A nanobody against a DUF4258 domain-containing protein

Our target is a DUF4258 domain-containing protein from Actinomycetes, or possibly one domain of it: MADDAYNFTDQTYEYLAKAGMAPLAVTDVLHGSPTVRRHIGSSLQIAGQDRTGVWLVVALVEGANDDEYTVTGARYLDDSELEIITRLIGKEER

We start from this nanobody, 112 residues long: EVQLVESGGGLVQAGGSLRLSCVASGIDVSGSLLAWYRQPPGNERDWVATIYKSTINYADSVKGRFTVSRDNAKNTLYLQMNSLEPEDTATYYCWDFFSNIWGQGTLVTVSS

Computed backbone of the complex, before any changes:
């Protein structure tokens, strides 16, 4: 969302490095569209694409304020996840 | 921890109906991207339907016959299957996108 603040901590950068994930790819997802989102309590998960079109899921937790989130991790989608997200947004072939 | 439990499968004659249930825990069905899949005996798993918020998509083979719905108070996803055909015989699974968790499946057998 345009009003959200996304915090990257030292631990965030460590997790991303272990996952082989560039922080820029995560930033692309957080500020891009289309996205698919799910809240569970204070946890938020966002599926979106980096600037090269590669899909990933970003994991976040709520901070002290409602509009503040800390990035806790990210992962790439597997084949099943890619199939579903493609069908959902209607981009199989147009 | 996310758990999905399917039920409602059984034996039914062609032309009949069944309603499958998928009871979720660890997630809320209302805010989740969920899907129904089916695996016919000896075949690969096939996509059936997807639901996310107000958007529901169906495989062409089931459009007009199957309906997805949910009951948020019971945290349950449903698959209403009408005008069943022998080709609908399969184990039906529900699946949660963000956790990548599958249920154990429920067997539907449609006899002619």
């Amino acid at each position: 969302m345009a009003d959200d603040a996304y915090n990257f901590t030292d631990q965030t950068y460590e997790y991303l490095a272990k996952a082989g994930m560039a922080p820029l790819a995560v930033t692309d997802v957080l500020h891009g569209s289309p996205t698919v989102r799910r809240h569970i309590g204070s946890s938020l998960q966002i599926a979106g694409q980096d600037r090269t079109g590669v899909w990933l899921v970003v994991a976040l937790v709520e901070g002290a304020n409602d509009d503040e989130y800390t990035v806790t991790g990210a992962r790439y989608l597997d084949d099943s996840e890619l199939e579903i997200i493609t069908r959902l947004i209607g981009k199989e072939e147009r | 921890e996310v758990q999905l439990v399917e039920s409602g499968g059984g034996l039914v004659q062609a032309g009949g109906s069944l309603r499958l249930s998928c009871v979720a825990s660890g997630i809320d069905v209302s805010g989740s991207l969920l899907a129904w899949y089916r695996q016919p005996p000896g075949n690969e798993r096939d996509w059936v339907a997807t639901i996310y918020k107000s958007t529901i998509n169906y495989a062409d083979s089931v459009k007009g016959r199957f309906t997805v719905s949910r009951d948020n108070a019971k945290n349950t996803l449903y698959l209403q299957m009408n005008s069943l055909e022998p080709e609908d015989t399969a184990t039906y699974y529900c699946w949660d996108f963000f956790s990548n968790i599958w249920g154990q499946g429920t067997l539907v057998t449609v006899s002619s």

Let's look at the site. The target offers a helix, bearing E81, I84, R87 and L88, and beside it a set of strands, bearing V36, R38, A47 and R75. The nanobody meets the helix with framework residues Y37 and W47 and with parts of all three CDR loops, and those loops also reach the strands. Residues are numbered sequentially along each chain, not by an antibody scheme.

Every structure and outcome here is computed, and none rests on a measured affinity. Each mutant is made from, and compared with, the best design so far, which I'll call the working design.

1. We begin with S32L in CDR1, and computed binding goes down sharply. The serine hydrogen-bonds to the target's R38, whereas the leucine mutant has no reliably predicted pose. Leucine is larger and its side chain cannot make that bond, which may be the trouble.

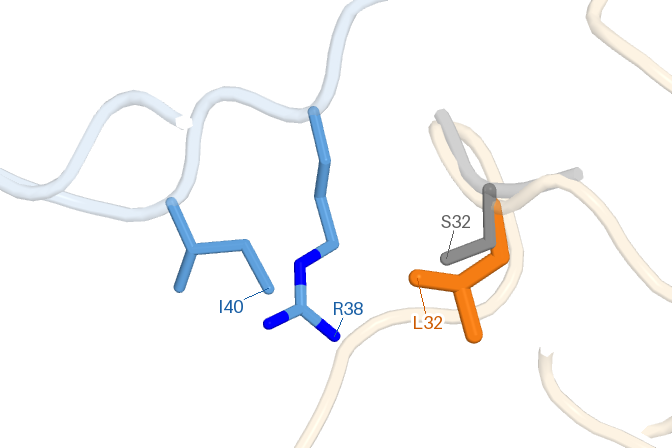
S32L beside target R38 and I40, with the old side chain gray, the new one orange and the target's residues blue. These views use one predicted model apiece and draw its polar contacts as dashes; the text counts only contacts that most of the models share.

2. F97L, in CDR3, is a far poorer predicted binder. The phenylalanine lies between strand and helix, against the target's A47, L77, E81, I84 and I85. With leucine, the complex cannot be placed with confidence. Since leucine is also hydrophobic, I infer that the size and flat shape of the ring matter.

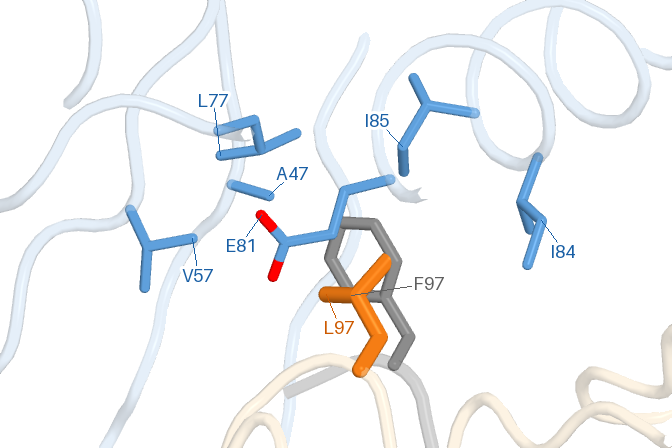
F97L among target A47, V57, L77, E81, I84 and I85.

3. With T55S, in CDR2, computed binding stays about level. Threonine rests against the target's L88, and serine, a methyl group smaller, only grazes it. That contact seems to count for little in this setting. The working design keeps its threonine.

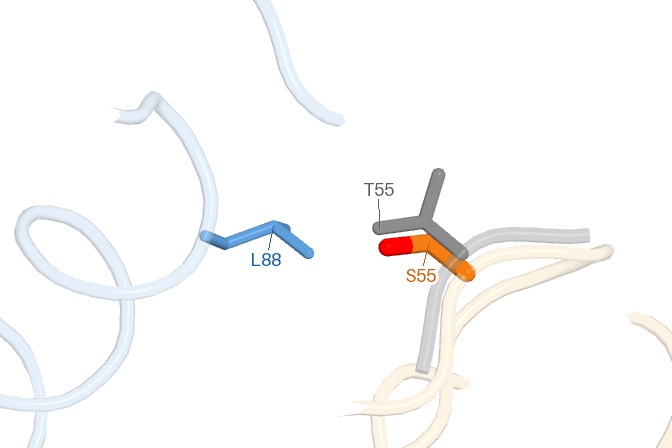
T55S next to target L88.

4. Next is Y52R, also in CDR2, and computed binding goes down. Tyrosine packs against the target's V36 and L88 and hydrogen-bonds to the backbone of R37. Arginine keeps the packing but trades that bond for a salt bridge to target E92. Elsewhere, the binder's F97 gains contacts with target V57 and R75, while its Y37 loses E83 and I84. The gains apparently do not cover the losses.

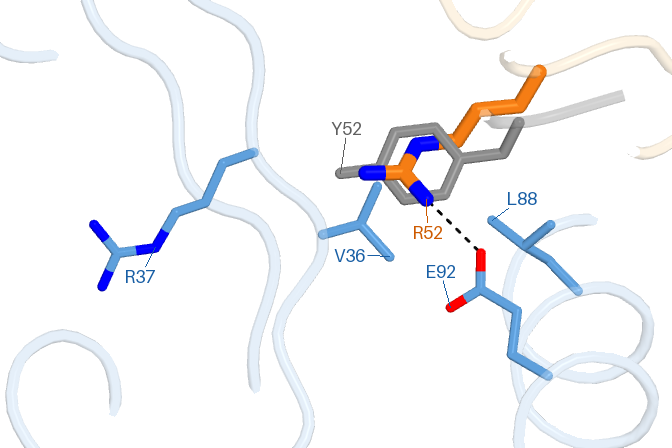
Y52R with target V36, R37, L88 and E92.

5. The CDR2 change T50I gives a better predicted binder. Threonine only brushes the target's I84, while isoleucine packs against both I84 and R87. A larger, nonpolar side chain plausibly fits this helix face better. The gain comes even though the binder's W47 loses contact with I84 and its D46 now sits near the like-charged target E83. We carry T50I forward.

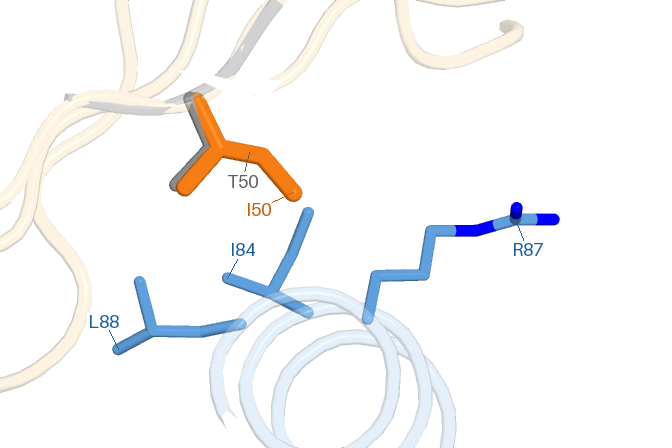
T50I facing target I84, R87 and L88.

6. F97Y sends computed binding far down. In the working design, this ring touches the target's A47, L77, E81 and I85; with tyrosine, no trustworthy pose emerges. All we have added is a hydroxyl, so this largely nonpolar spot may lack either the room or a hydrogen-bond partner for it.

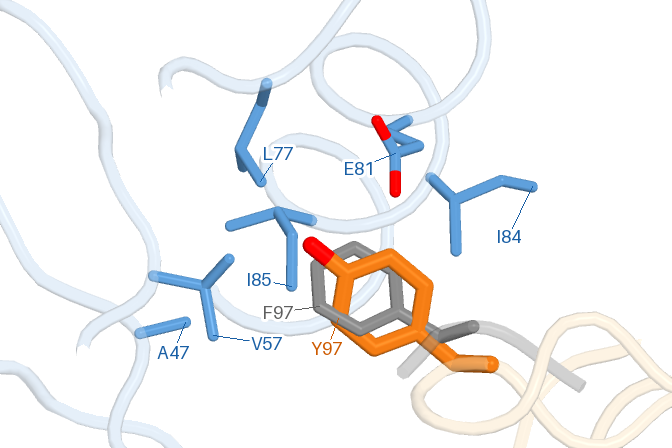
F97Y among target A47, V57, L77, E81, I84 and I85.

7. Now N100R, in CDR3: computed binding goes up. Asparagine hydrogen-bonds to the target's D78. Arginine gives that up and lies against target R75 and E81, and the binder's N57 picks up a contact with target K91. Notice that two positive charges, R100 and R75, are now close together. Presumably the packing of the long side chain, with acidic E81 nearby, outweighs the repulsion. N100R joins T50I in the working design.

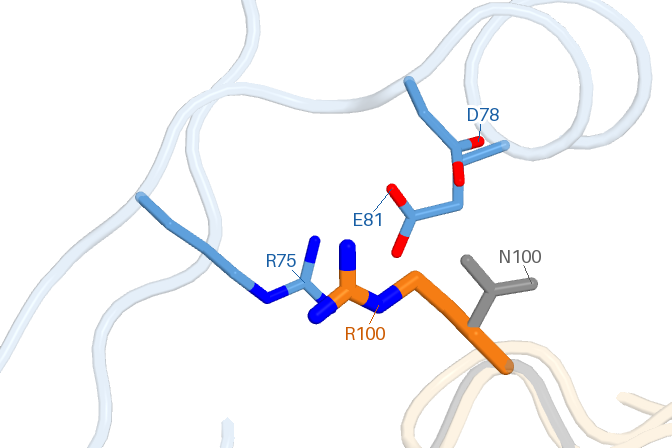
N100R near target R75, D78 and E81.

8. Y52N is a much poorer predicted binder. Asparagine still touches the target's L88, but loses the tyrosine's contact with V36 and its bond to the R37 backbone. The binder's N57 also loses a hydrogen bond to the backbone of target R87, although F97 gains a contact with I84. Asparagine looks too short to span helix and strand.

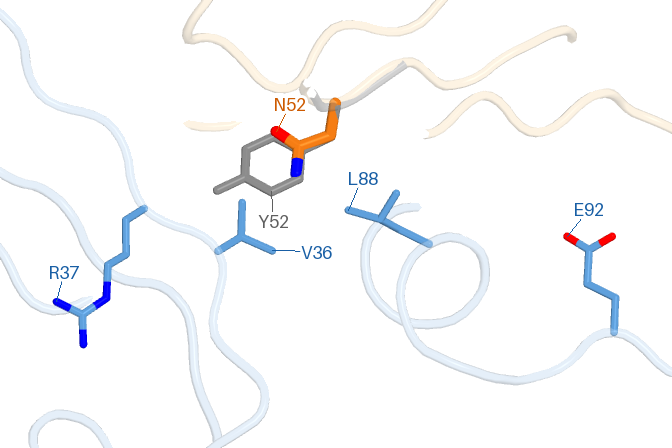
Y52N with target V36, R37, L88 and E92.

9. With F97N, computed binding falls steeply. Asparagine hydrogen-bonds to the backbone of the target's E81 and touches E81 and I84, but the ring's contacts with A47, L77 and I85 are gone. So are those of binder W95 with target E81 and binder N57 with target K91. A small polar group seems a poor substitute for nonpolar bulk here.

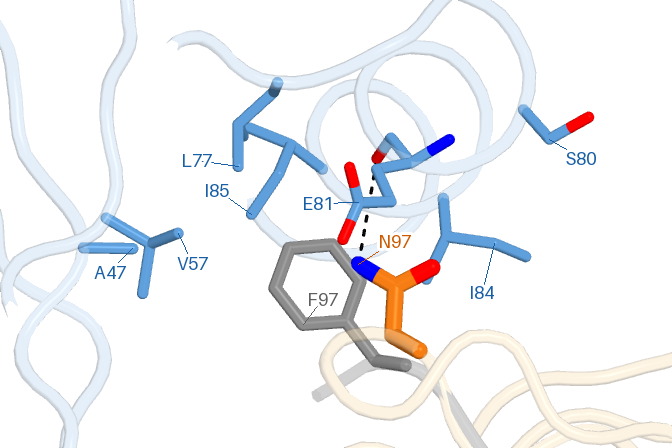
F97N among target A47, V57, L77, S80, E81, I84 and I85.

10. Moving one residue along CDR3, F98Q gives a far poorer predicted binder. Phenylalanine sits on the target's strands, contacting V36, R37, R38, Q45, A47 and V57, and its backbone hydrogen-bonds to R75. The glutamine mutant has no dependable pose. A flexible amide probably cannot cover that surface as a ring does.

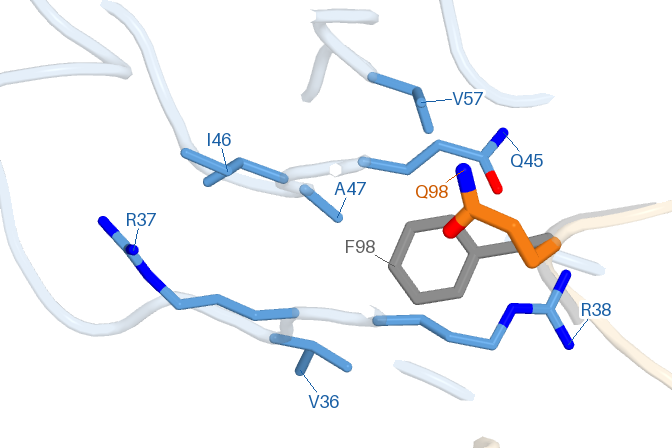
F98Q laid onto the working design's pose, with target V36, R37, R38, Q45, I46, A47 and V57.

11. For F98E, computed binding drops a long way. You might expect glutamate to pair with the target's R37 or R38. Instead, the nanobody is modelled in a different pose, where the glutamate has none of the ring's contacts and just skims target Y13. Burying a charge against V36, A47 and V57 may cost too much.

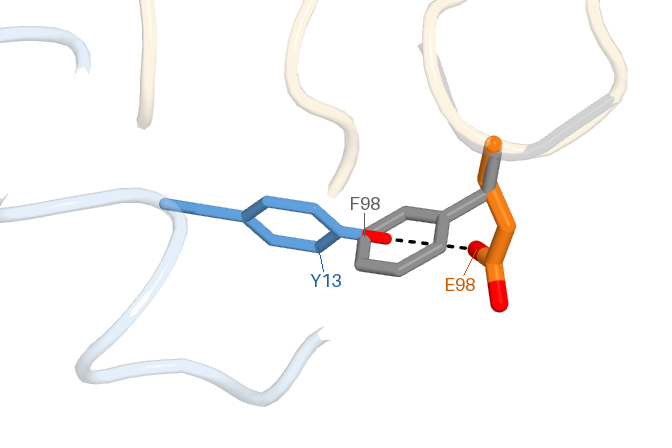
F98E near target Y13, with the old binder laid onto the new pose.

12. F98N takes computed binding down by a wide margin. The pose is too uncertain to tell us what replaces the ring's contacts on the strands. Taken together, glutamine, glutamate and asparagine suggest that this position needs a large nonpolar surface.

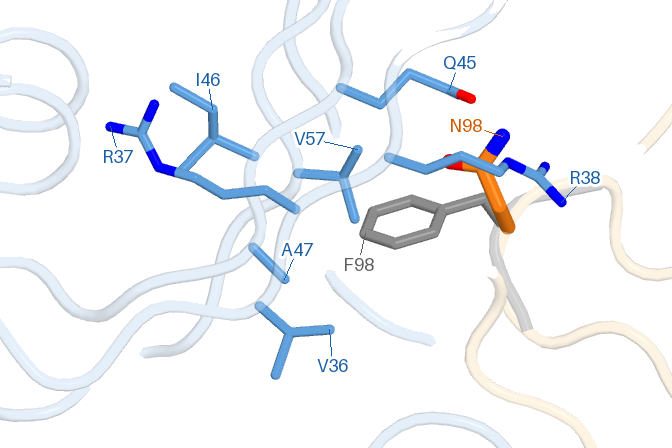
F98N laid onto the working design's pose, with target V36, R37, R38, Q45, I46, A47 and V57.

13. The mutant R100S is a poorer predicted binder. Serine removes the positive charge beside the target's R75 and hydrogen-bonds to E81, but it loses arginine's packing on both, and the binder's N57 slips off target K91. As with asparagine here, a short side chain making a hydrogen bond appears to be worth less than a long one that packs.

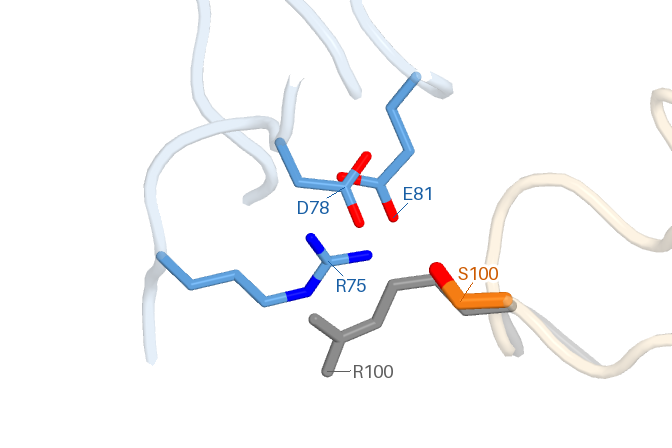
R100S near target R75, D78 and E81.

14. With Y52S, computed binding goes down heavily. Tyrosine links the target's V36, R37 and L88, while the serine mutant cannot be confidently positioned. Serine has a hydroxyl too, so a hydroxyl alone is evidently not enough. The ring probably supplies both packing and reach.

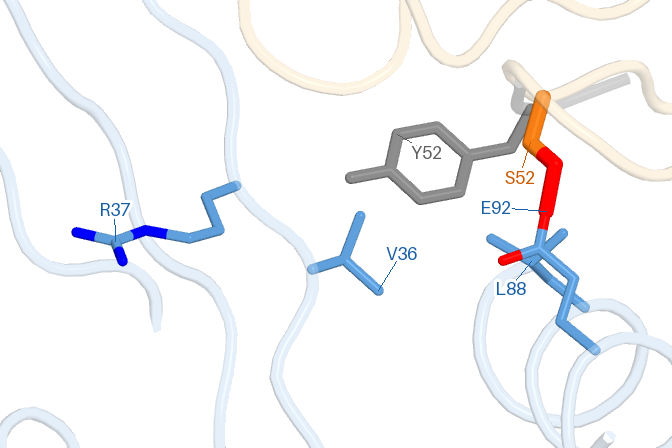
Y52S with target V36, R37, L88 and E92.

15. N57D, in CDR2, raises computed binding. Asparagine touches the target's K91 and hydrogen-bonds to the backbone of R87. Aspartate, nearly the same shape, loses that bond but keeps the K91 contact and adds a salt bridge to it. The binder's T55 also gains contacts with target K91 and E92, F97 gains I84, and D46 is no longer close to target E83. The charge pairing is the likeliest cause, perhaps helped by these shifts. The working design takes on N57D.

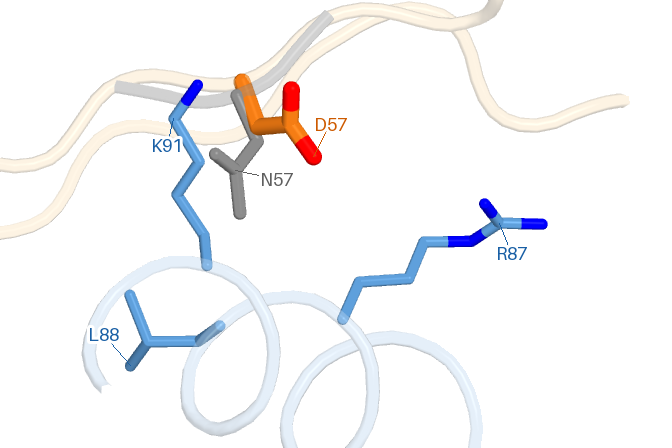
N57D facing target R87, L88 and K91.

16. S32N makes a poorer predicted binder. Asparagine keeps a hydrogen bond to the target's R38 and even adds packing against it, so the local contacts don't explain the drop. The binder's Y52, however, loses its bond to the backbone of target R37. The extra bulk may disturb that neighbouring contact.

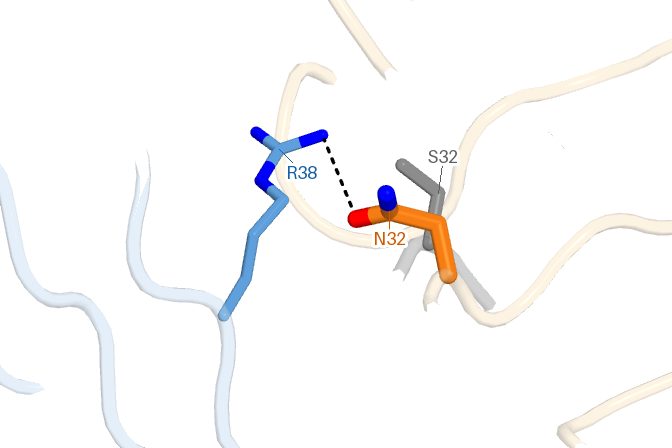
S32N beside target R38.

The best design overall carries T50I, N57D and N100R, and is a far better predicted binder than the start, with a confidently modelled interface. Here is its sequence: EVQLVESGGGLVQAGGSLRLSCVASGIDVSGSLLAWYRQPPGNERDWVAIIYKSTIDYADSVKGRFTVSRDNAKNTLYLQMNSLEPEDTATYYCWDFFSRIWGQGTLVTVSS

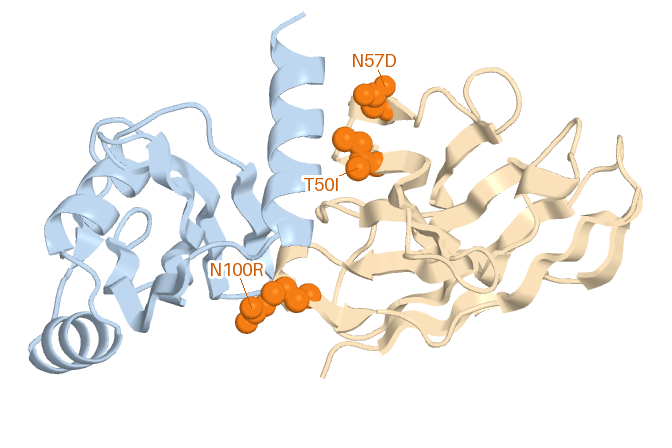
The whole final complex, with the target pale blue, the binder pale orange and the side chains changed by T50I, N57D and N100R as orange spheres.

So what does this target want from a binder? The predictions favor an interface built on three aromatic residues: F97 between the target's helix and strands, F98 on the strands, and Y52 reaching from target L88 across to V36 and the R37 backbone. Around these, they favor a nonpolar isoleucine at binder position 50 against target I84 and R87, an acidic side chain at 57 opposite target K91, and a long arginine at 100 along target R75 and E81. At binder position 32 they prefer a small serine bonded to target R38, while at 55 threonine and serine do about equally well where they are compared.

The predictions argue against extra bulk at 32, short polar side chains at 100, and smaller or more polar replacements for the three rings, including even leucine or tyrosine at 97. In these models, a new hydrogen bond or salt bridge does not make up for the loss of a well-seated ring.